User: I'm studying an antibody Fv against a DUF1871 family protein from Novosphingobium. The site looks awkward: greasy patches lie among acidic and basic side chains, so a binder has to bury oil without stranding charge. These are the sequences, each chain numbered sequentially.
Target: MIQIVLHWAWDPIGVRGIENAADEYDMYAPQVLKLLEADAPTDEIATYLTRVVRDRIELPSNPDRDHDVAAMLRQLYAIDR
Starting antibody: VH: QVQLVQSGAEVKKPGASVKVSCRASGYTFTNQLIHWVRQAPGQGLEWMGWSYTNNGRANYTQKFQGRVTLTTDTSINTAYMELSRLRPDDTAVYYCARNMKVGRRSYFFDPWGQGTLVTVSS VL: QSVLTQPPSASGSPGQSVTISCTGTSNDPDILNYISWYQHHPGKAPKLMIYEVSKRPSGVPDRFSGSKSGNTASLTVSGLQAEDEADYYCNSILHLGRIVFGGGTKLTVL

Structure prediction before any mutation:
Amino acid sequence: MIQIVLHWAWDPIGVRGIENAADEYDMYAPQVLKLLEADAPTDEIATYLTRVVRDRIELPSNPDRDHDVAAMLRQLYAIDR
Amino acid sequence: QVQLVQSGAEVKKPGASVKVSCRASGYTFTNQLIHWVRQAPGQGLEWMGWSYTNNGRANYTQKFQGRVTLTTDTSINTAYMELSRLRPDDTAVYYCARNMKVGRRSYFFDPWGQGTLVTVSS
Amino acid sequence: QSVLTQPPSASGSPGQSVTISCTGTSNDPDILNYISWYQHHPGKAPKLMIYEVSKRPSGVPDRFSGSKSGNTASLTVSGLQAEDEADYYCNSILHLGRIVFGGGTKLTVL
């Protein structure tokens, strides 16, 4: 679930739908899962996503996207429980 | 033989546009990324962006956002780079390169095109 | 911002070995894990010599080797030959949105 959301909904690089790049963000899923398991608020998950974009991907931030994706992750995680 | 063959050298005036072609042969063109890299005189290699052959999705560095357009035509296995509002400091050799991937994160370029010299002068 | 730094030049005599360094300056710990090296003779297409730090593609002589230690990757050319005179670039693709090249090293064969 997390990997799909990162690829299709988050996608700061613009690789959605590229078969050989479907795993581009998989390395960030474990920390997202850790935050979800800890019941972290949306703002905390969004801050992590924004830090990844700034520090690891080295692209300009998009806080509105990151917040919307974080909220989506929390909603989907709550349903799956 | 896997090849990328680029169009010939171009001379342009400031403010014009240039469109460089990159024709692929010897491999399956679809589902591939084509990168564009340039080298100005006396400078190193500078990455510009990539395009995806299946749907023309592209990514550009911020330096070139708004001036570069990367497209593909799968019917003739060709990628294109168009750079608009040319300036003298856009004078460079422009290369296309095929993206290769081994494993999860090992990306590299193989092969490269032979390069296209674009000269921008008054 | 991630940077790869190379010496601007290197030289050696025929038959000797030369090592070209590529030093990573980055907050990204992975910048050197996926280093590739390209040989570029002016007027020709760049050629892949090494990928994934130390792997050699088919058709590249085994006198070209790659390694890394700490924050420095190295390309070693042994048995130096006249045709090895070229520019050499290290490259790291951190993500498909962030491609970093070293500044290049001009290798001269004396």
């Amino acid at each position: 679930m997390i990997q799909i959301v990162l690829h299709w909904a988050w996608d700061p690089i613009g690789v959605r739908g590229i078969e050989n790049a479907a795993d581009e963000y998989d390395m960030y899923a474990p920390q997202v899962l850790k935050l979800l398991e800890a019941d972290a608020p949306t703002d905390e998950i969004a801050t992590y996503l924004t830090r990844v974009v700034r520090d690891r991907i080295e692209l300009p931030s998009n806080p509105d996207r990151d917040h919307d994706v974080a909220a989506m992750l929390r909603q989907l995680y709550a349903i799956d429980r | 033989q896997v090849q990328l063959v680029q169009s010939g050298a171009e001379v342009k005036k400031p403010g014009a546009s240039v469109k460089v072609s990159c024709r692929a042969s010897g491999y399956t063109f679809t589902n591939q990324l084509i990168h564009w890299v340039r080298q100005a005189p006396g400078q190193g290699l500078e990455w510009m962006g990539w395009s995806y052959t299946n749907n023309g999705r592209a990514n550009y560095t911020q330096k070139f956002q708004g001036r570069v357009t990367l497209t593909t035509d799968t019917s003739i296995n060709t990628a294109y780079m168009e750079l608009s509002r040319l300036r003298p400091d856009d004078t460079a050799v422009y290369y296309c390169a095929r993206n290769m991937k081994v494993g999860r994160r090992s990306y590299f370029f193989d092969p490269w095109g032979q390069g296209t010299l674009v000269t921008v002068s008054s | 911002q991630s940077v790869l730094t190379q010496p601007p030049s290197a030289s050696g005599s025929p038959g000797q070995s030369v090592t070209i360094s590529c030093t990573g300056t980055s907050n990204d710990p992975d910048i050197l894990n996926y280093i590739s090296w390209y040989q570029h003779h002016p007027g020709k297409a760049p050629k892949l010599m090494i990928y994934e730090v130390s792997k050699r593609p088919s058709g590249v002589p085994d006198r070209f080797s790659g390694s890394k230690s700490g924050n420095t990757a190295s390309l070693t050319v042994s048995g130096l030959q006249a045709e090895d005179e070229a520019d050499y670039y290290c490259n790291s693709i951190l993500h498909l949105g962030r491609i970093v090249f070293g500044g290049g090293t001009k290798l001269t064969v004396l």

Model: That is the right problem to keep in view. Remember that every structure and binding effect we discuss is computed, and none has been measured. The starting antibody is our first parent sequence, and a design replaces it only if it is predicted to bind better.

User: The first design carries three mutations. Heavy-chain N59G, in CDR-H2, replaces an Asn whose side chain hydrogen-bonds to the backbone of target Ile13. Heavy-chain Y107S, in CDR-H3, replaces a Tyr hydrogen-bonded to target Glu24. Light-chain L94D, in CDR-L3, changes a Leu only just within reach of target Glu58. For my report, what is the expected effect on binding?

Model: Expected to diminish binding, by a large margin. The parent sequence stays. The model finds no dependable placement for this antibody, so there are no new contacts to read. One plausible factor is that Gly59 has no side chain to replace Asn59's hydrogen bond, but the three mutations can't be separated.

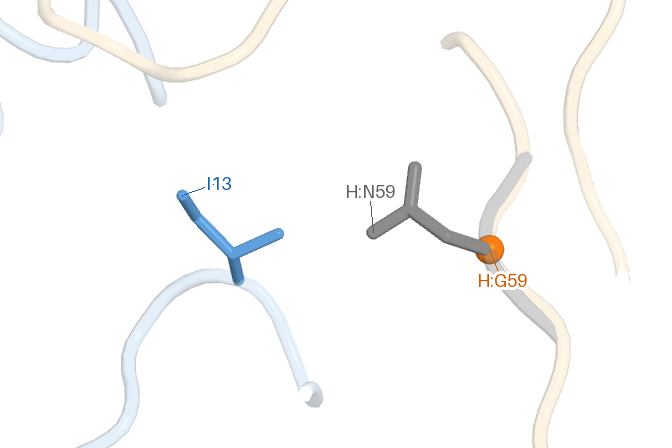
Heavy-chain N59G near target Ile13, laid onto the earlier pose, with the old side chain gray, the new one orange and the target blue. In every panel, a dashed line is a polar contact in that particular model; some don't hold up in repeat predictions, and the text doesn't count them.

User: Next, from the same parent sequence: heavy-chain Y52R, light-chain S26N and light-chain H95F. Tyr52 in CDR-H2 rests against target Ile18. Ser26 in CDR-L1 is at the edge of contact with Glu58. His95 in CDR-L3 nestles among target Ile13, Met27, Tyr28 and Ile57 and hydrogen-bonds to Glu24 and Tyr28. What do these do to the strength of the complex?

Model: They weaken it greatly, by prediction, and the parent sequence is kept. Again the model settles on no reliable arrangement. Phe95 is aromatic but can't make His95's side-chain hydrogen bonds, which may be part of the trouble. Arg52 and Asn26 changed too, so blame stays shared.

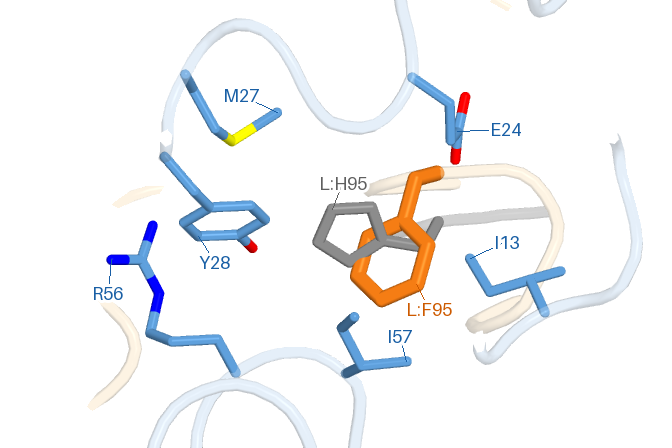
Light-chain H95F laid onto the earlier pose, with target Ile13, Glu24, Met27, Tyr28, Arg56 and Ile57.

User: Another design combines heavy-chain Y52F, light-chain H95P and light-chain L96M. Tyr52 and His95 have the roles we just covered. Leu96, also in CDR-L3, lies against target Val15 and Glu24, and its backbone hydrogen-bonds to Glu24. Would this hurt how the binder sticks to the target?

Model: Yes, it's predicted to hurt, and badly. The parent sequence is unchanged. No trustworthy pose emerges here either. Pro95, like Phe95, lacks a side chain that can hydrogen-bond, so losing His95's polar contacts is a reasonable suspicion, though not an isolated cause.

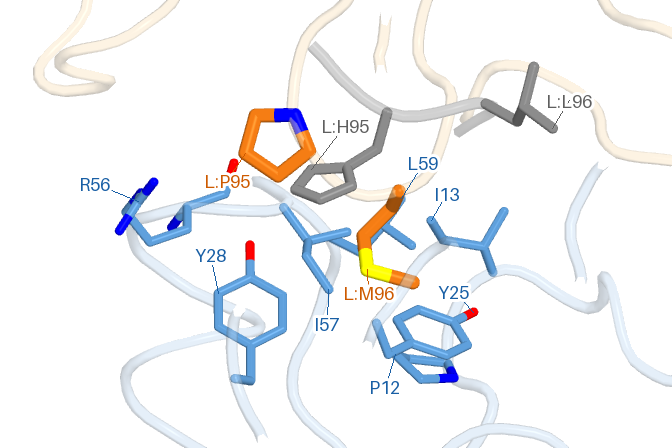
Light-chain H95P and L96M laid onto the earlier pose, near target Ile13, Tyr28, Ile57 and Leu59.

User: Now a single mutation, light-chain G97A in CDR-L3. Gly97 has only marginal contact with target Ile13 and Leu59. How does this variant fare compared with the parent sequence?

Model: It fares better, according to the predictions, and becomes the new parent sequence. Ala97 now sits firmly against Ile13 and Leu59. The likely reason is that a small side chain fills space Gly left empty. Nearby, light-chain Arg98 gains contact with target Arg56, including a hydrogen bond to its backbone, while light-chain Asp28 loses its salt bridge to Arg56.

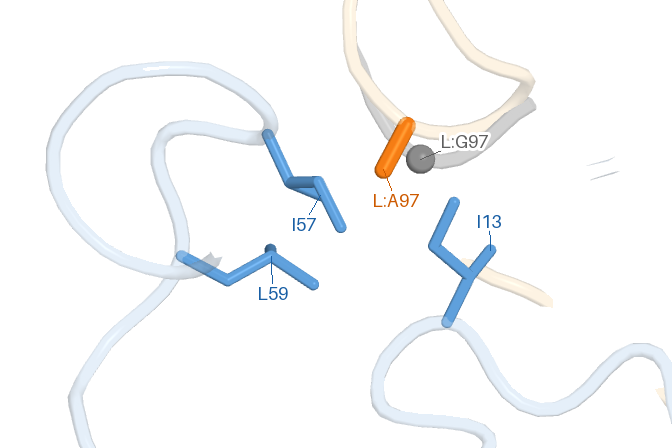
Light-chain G97A beside target Ile13, Ile57 and Leu59.

User: From that new parent, consider heavy-chain N59R, heavy-chain R104I and light-chain A97L. Asn59 still hydrogen-bonds to Ile13's backbone, Arg104 in CDR-H3 is only glancingly near target Asp23, and Ala97 covers Ile13 and Leu59. Is the combination harmful or helpful?

Model: Harmful, apparently: the predicted loss is large, so the parent sequence stays. Yet Arg59 keeps the hydrogen bond, Ile104 stays near Asp23, and Leu97 still covers Ile13 and Leu59. Those contacts don't explain the result. Leu97's extra bulk may be a poor fit, but that is only a guess within a triple change.

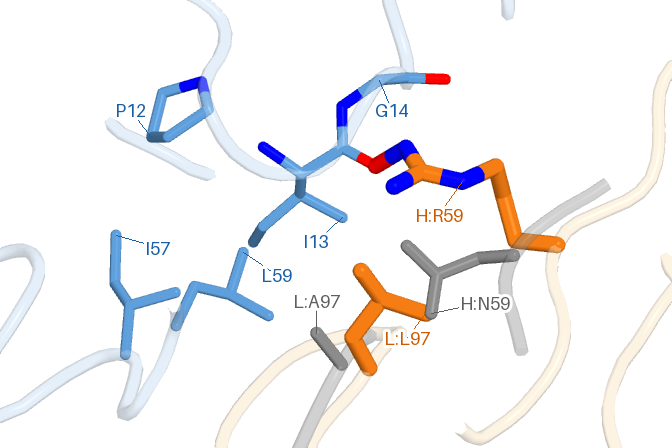
Light-chain A97L and heavy-chain N59R near target Ile13, Gly14, Ile57 and Leu59.

User: What about light-chain R98N alone? Arg98 in CDR-L3 hydrogen-bonds to Arg56's backbone, lies along Arg56 and Glu58, and forms a salt bridge with Glu58. Does the mutation strengthen how the binder holds onto the target?

Model: No, predicted binding stays roughly where it was, so the mutation isn't carried forward. Asn98 gives up the salt bridge but hydrogen-bonds to the backbones of Ile57 and Glu58. That exchange of charge for neutral polar contacts may roughly balance.

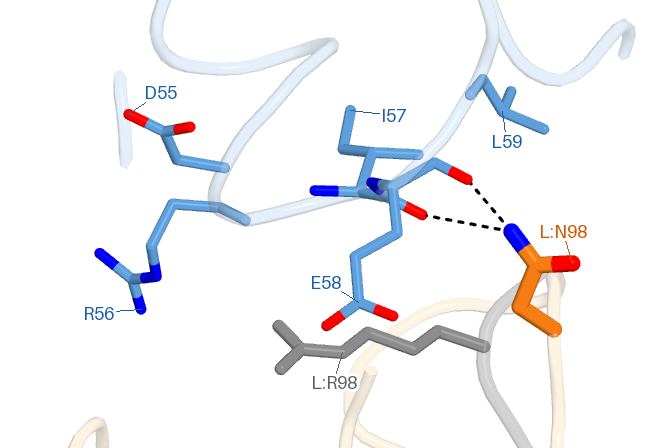
Light-chain R98N near target Asp55, Arg56, Ile57, Glu58 and Leu59.

User: Next come heavy-chain R57Q, N99M and R104P. Arg57 in CDR-H2 hydrogen-bonds to the backbones of Gly14 and Arg16. Asn99, in CDR-H3, has no lasting target contact, and Arg104 is still only near Asp23. What is the expected effect on binding?

Model: Expected to enhance binding, so all three mutations enter the parent sequence. Gln57 retains both backbone hydrogen bonds and also rests on Ile18. Being neutral, it avoids placing positive charge near target Arg16, a plausible advantage. Met99 and Pro104 show no clear new contacts, but the gain belongs to the set.

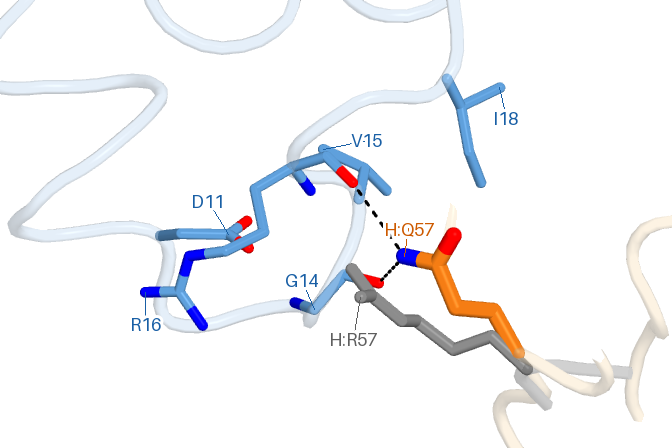
Heavy-chain R57Q near target Gly14, Val15, Arg16 and Ile18.

User: Light-chain D28G removes an acidic CDR-L1 residue that forms a salt bridge with target Arg56. What does it do to the strength of the complex?

Model: Nothing notable, the model suggests, and the parent sequence keeps Asp28. Gly28 has no steady contact with the target. The salt bridge may add little because paired charges must first give up some of their water.

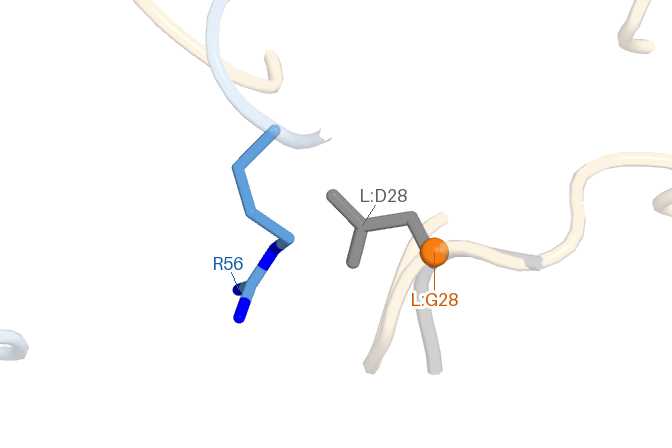
Light-chain D28G near target Arg56.

User: Then heavy-chain Q57N with light-chain L96I and A97R. Gln57 holds the backbones of Gly14 and Arg16 and touches Ile18, Leu96 covers Val15 and Glu24, and Ala97 covers Ile13 and Leu59. Would these hurt binding?

Model: Yes, they're predicted to hurt, and the parent sequence stands. The antibody shifts on the target. Asn57 loses steady contact, Ile96 moves onto Ile13 and Val15 without its backbone bond to Glu24, and Arg97 still covers Ile13 and Leu59. Asn's shorter side chain may reach less well than Gln's, but with three mutations and a shifted pose, no one change can be blamed.

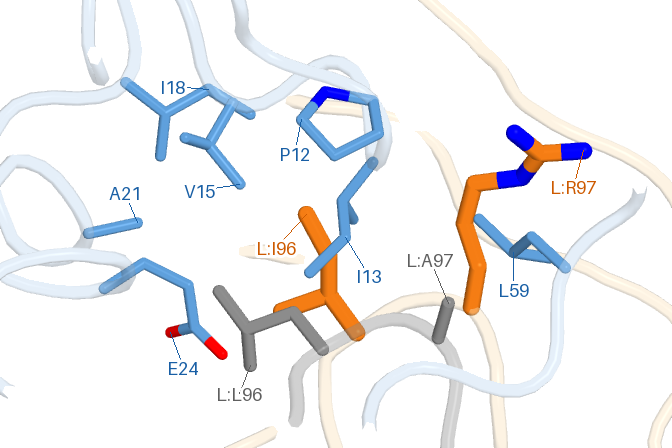
Light-chain L96I and A97R near target Ile13, Val15, Glu24 and Leu59.

User: Light-chain R98N returns, now with heavy-chain A58T. Ala58 in CDR-H2 has no steady target contact, while Arg98 holds Arg56's backbone and the side chain of Glu58. How does this pair compare with the parent sequence?

Model: It fares better in the predictions, and both mutations are carried forward. Asn98 hydrogen-bonds to Arg56's backbone and to Glu58, and touches Ile57. Thr58 still makes no steady contact. Asn may work by meeting Glu58 without a full charge, but R98N alone was neutral in an earlier parent, so the source of the gain is unclear.

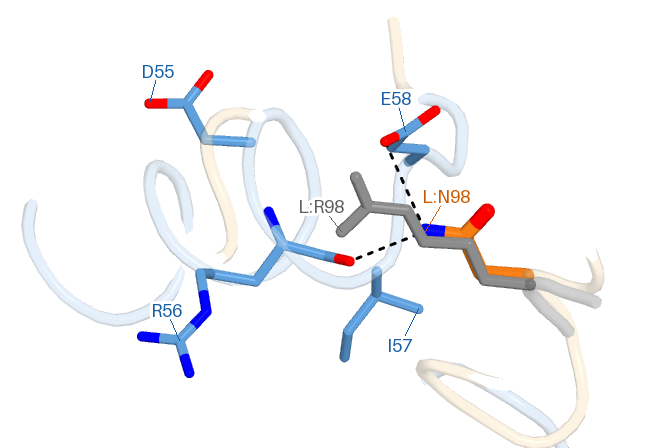
Light-chain R98N near target Asp55, Arg56, Ile57 and Glu58.

User: Consider light-chain D30A in CDR-L1, where Asp30 is only loosely near target Met27 and Arg56. Is it harmful or helpful?

Model: Neither, apparently; the predicted change is negligible and the parent sequence keeps Asp30. Ala30 makes no steady contact, and the neighboring Asp28 loses its salt bridge to Arg56. Since Asp30 had little contact to lose, a small effect is unsurprising.

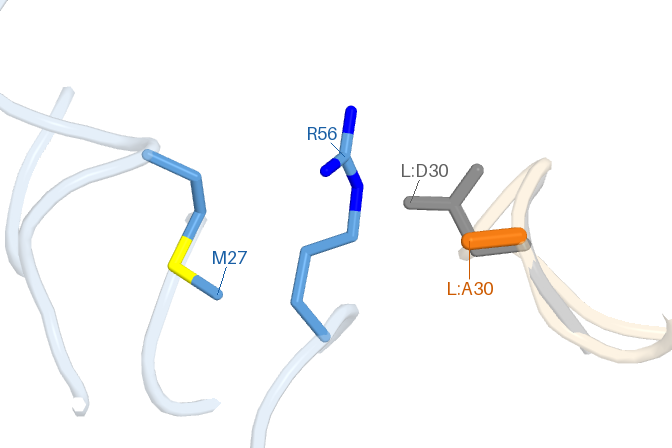
Light-chain D30A near target Met27 and Arg56.

User: And heavy-chain R105L with light-chain D30W? Arg105 in CDR-H3 lies on Met27, with its positive charge close to Arg56. Asp30 is the loosely placed residue from before. Does the pair strengthen the binder's hold?

Model: No, predicted binding gets weaker, so neither mutation is kept. Leu105 still covers Met27, and Trp30 gains contact with Met27 and Arg56, while light-chain Asn27, Asp28 and Pro29 lose packing nearby. Bulky Trp may crowd that loop, but the contacts don't settle which mutation is at fault.

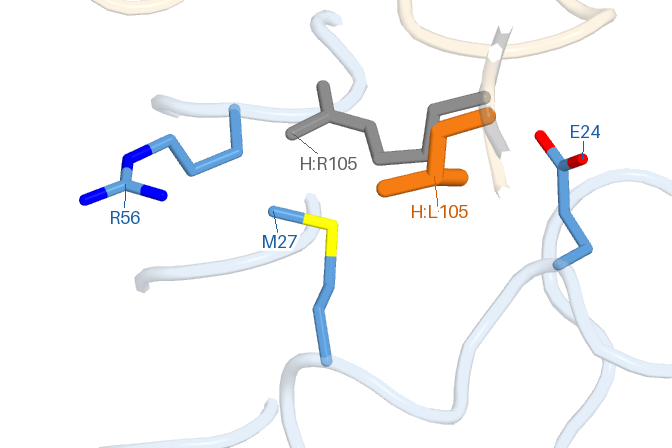
Heavy-chain R105L near target Glu24, Met27 and Arg56.

User: Light-chain L96A tests Leu96 by itself, with its contacts to Val15 and Glu24. What is the expected effect on binding?

Model: Expected to diminish binding, so Leu96 remains in the parent sequence. Ala96 keeps the backbone hydrogen bond to Glu24 but loses the side-chain packing. The smaller side chain probably buries too little greasy surface.

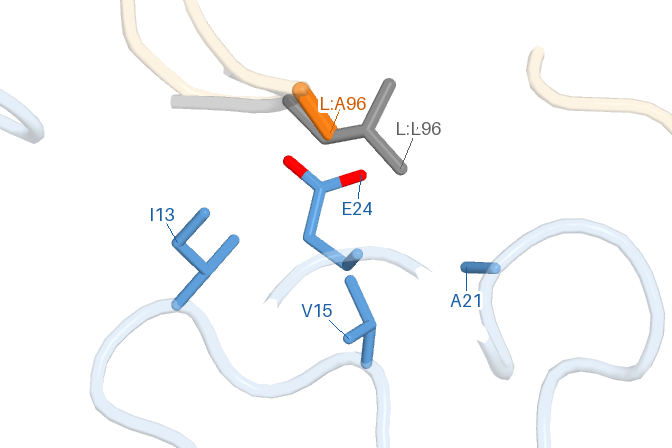
Light-chain L96A near target Ile13, Val15, Ala21 and Glu24.

User: Light-chain N27Y puts an aromatic ring in CDR-L1, where Asn27 lies against target Asp55. What does that do to the complex?

Model: Nothing notable is predicted, and Asn27 stays. Tyr27 still rests on Asp55. An acidic partner probably offers a larger aromatic ring little extra greasy contact.

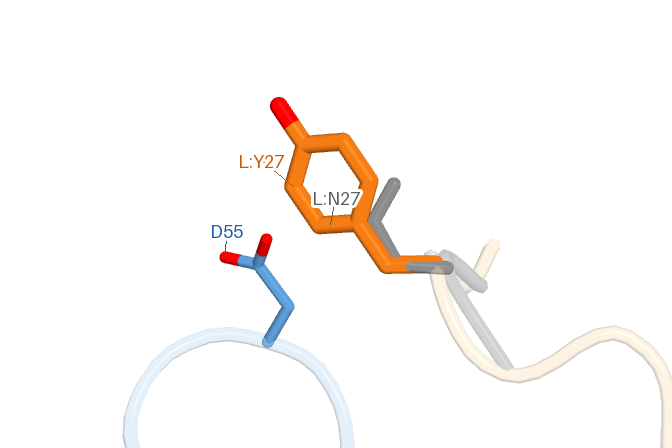
Light-chain N27Y near target Asp55.

User: Would light-chain A97D hurt, given that Ala97 covers Ile13 and Leu59?

Model: No, likely no real effect, and the parent sequence keeps Ala97. Asp97 remains against Ile13 and Leu59, though Asn98 drops its contact with Ile57. Asp is still fairly small, which may be why the site accommodates it.

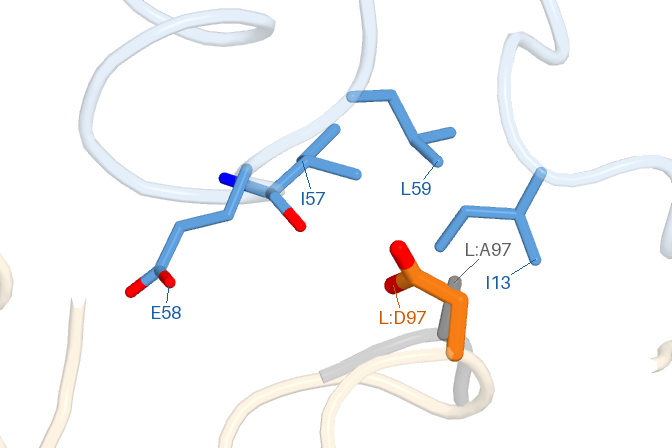
Light-chain A97D near target Ile13, Ile57, Glu58 and Leu59.

User: Now heavy-chain N31E and Q57I with light-chain N27L. Asn31 in CDR-H1 hydrogen-bonds to target Glu19, Gln57 holds the Gly14 and Arg16 backbones and touches Ile18, and Asn27 rests on Asp55. How does this design fare?

Model: It fares about equally by prediction, so the parent sequence is retained. Glu31 brings like charge close to Glu19, Ile57 keeps Ile18 but loses both hydrogen bonds, and Leu27 stays on Asp55. Greasy contact from Ile57 may offset some losses, but individual effects could be hidden.

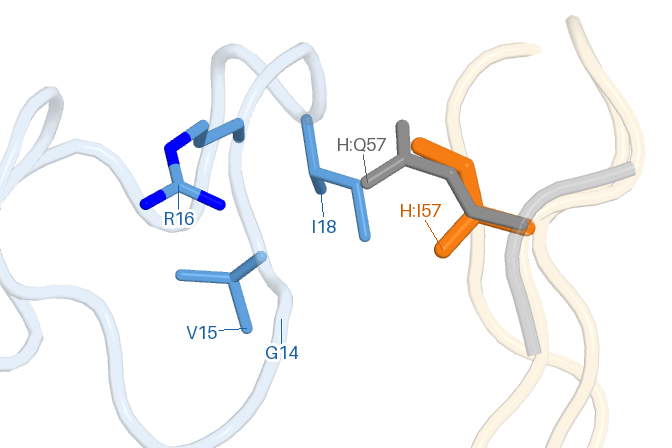
Heavy-chain Q57I near target Gly14, Val15, Arg16 and Ile18.

User: Which sequence is best overall, then?

Model: The one from the A58T and R98N design. It combines heavy-chain R57Q, A58T, N99M and R104P with light-chain G97A and R98N, and is predicted to bind far better than the starting antibody.
Final antibody: VH: QVQLVQSGAEVKKPGASVKVSCRASGYTFTNQLIHWVRQAPGQGLEWMGWSYTNNGQTNYTQKFQGRVTLTTDTSINTAYMELSRLRPDDTAVYYCARMMKVGPRSYFFDPWGQGTLVTVSS VL: QSVLTQPPSASGSPGQSVTISCTGTSNDPDILNYISWYQHHPGKAPKLMIYEVSKRPSGVPDRFSGSKSGNTASLTVSGLQAEDEADYYCNSILHLANIVFGGGTKLTVL

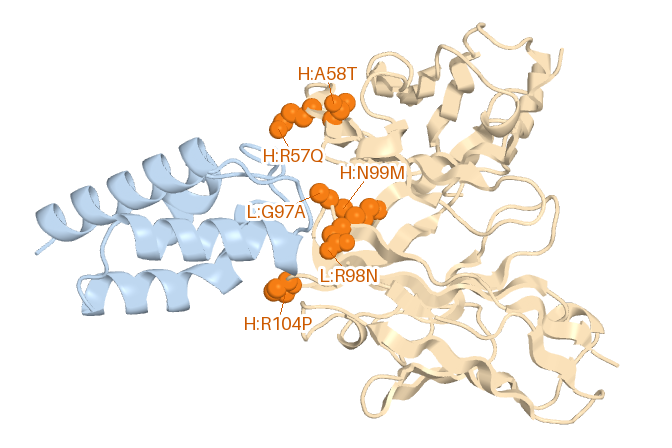
The whole final complex, with the target pale blue, the binder pale orange and the side chains changed from the start shown as orange spheres.

User: So what does this target want from a binder?

Model: The predictions favor a greasy core with neutral polar contacts around it. Light-chain Leu96 has the clearest case: trimming it to Ala alone weakens predicted binding. Light-chain 97 favors something small. Ala improves on Gly and Asp is tolerated, while Leu and Arg appear only in losing combinations. Light-chain His95 offers both packing and hydrogen bonds, and both designs that replace it do far worse, though never in isolation.

On the heavy chain, Tyr52 and Asn59 are best left alone on similar, unisolated evidence. Trp50 against Val15 and Ile18, and Lys101 paired with Asp23, also belong to the modelled interface but go untested. Position 57 seems to suit a neutral side chain that reaches Ile18. Gln sits in an improved set and Ile in a neutral one, whereas Asn loses contact in a weaker one. At light-chain 98, Asn can stand in for Arg.

Around Arg56, don't count on extra charge pairing: losing Asp28's salt bridge costs little in the predictions. Be wary of bulk at light-chain 30 and 97, and of changing several central contacts at once.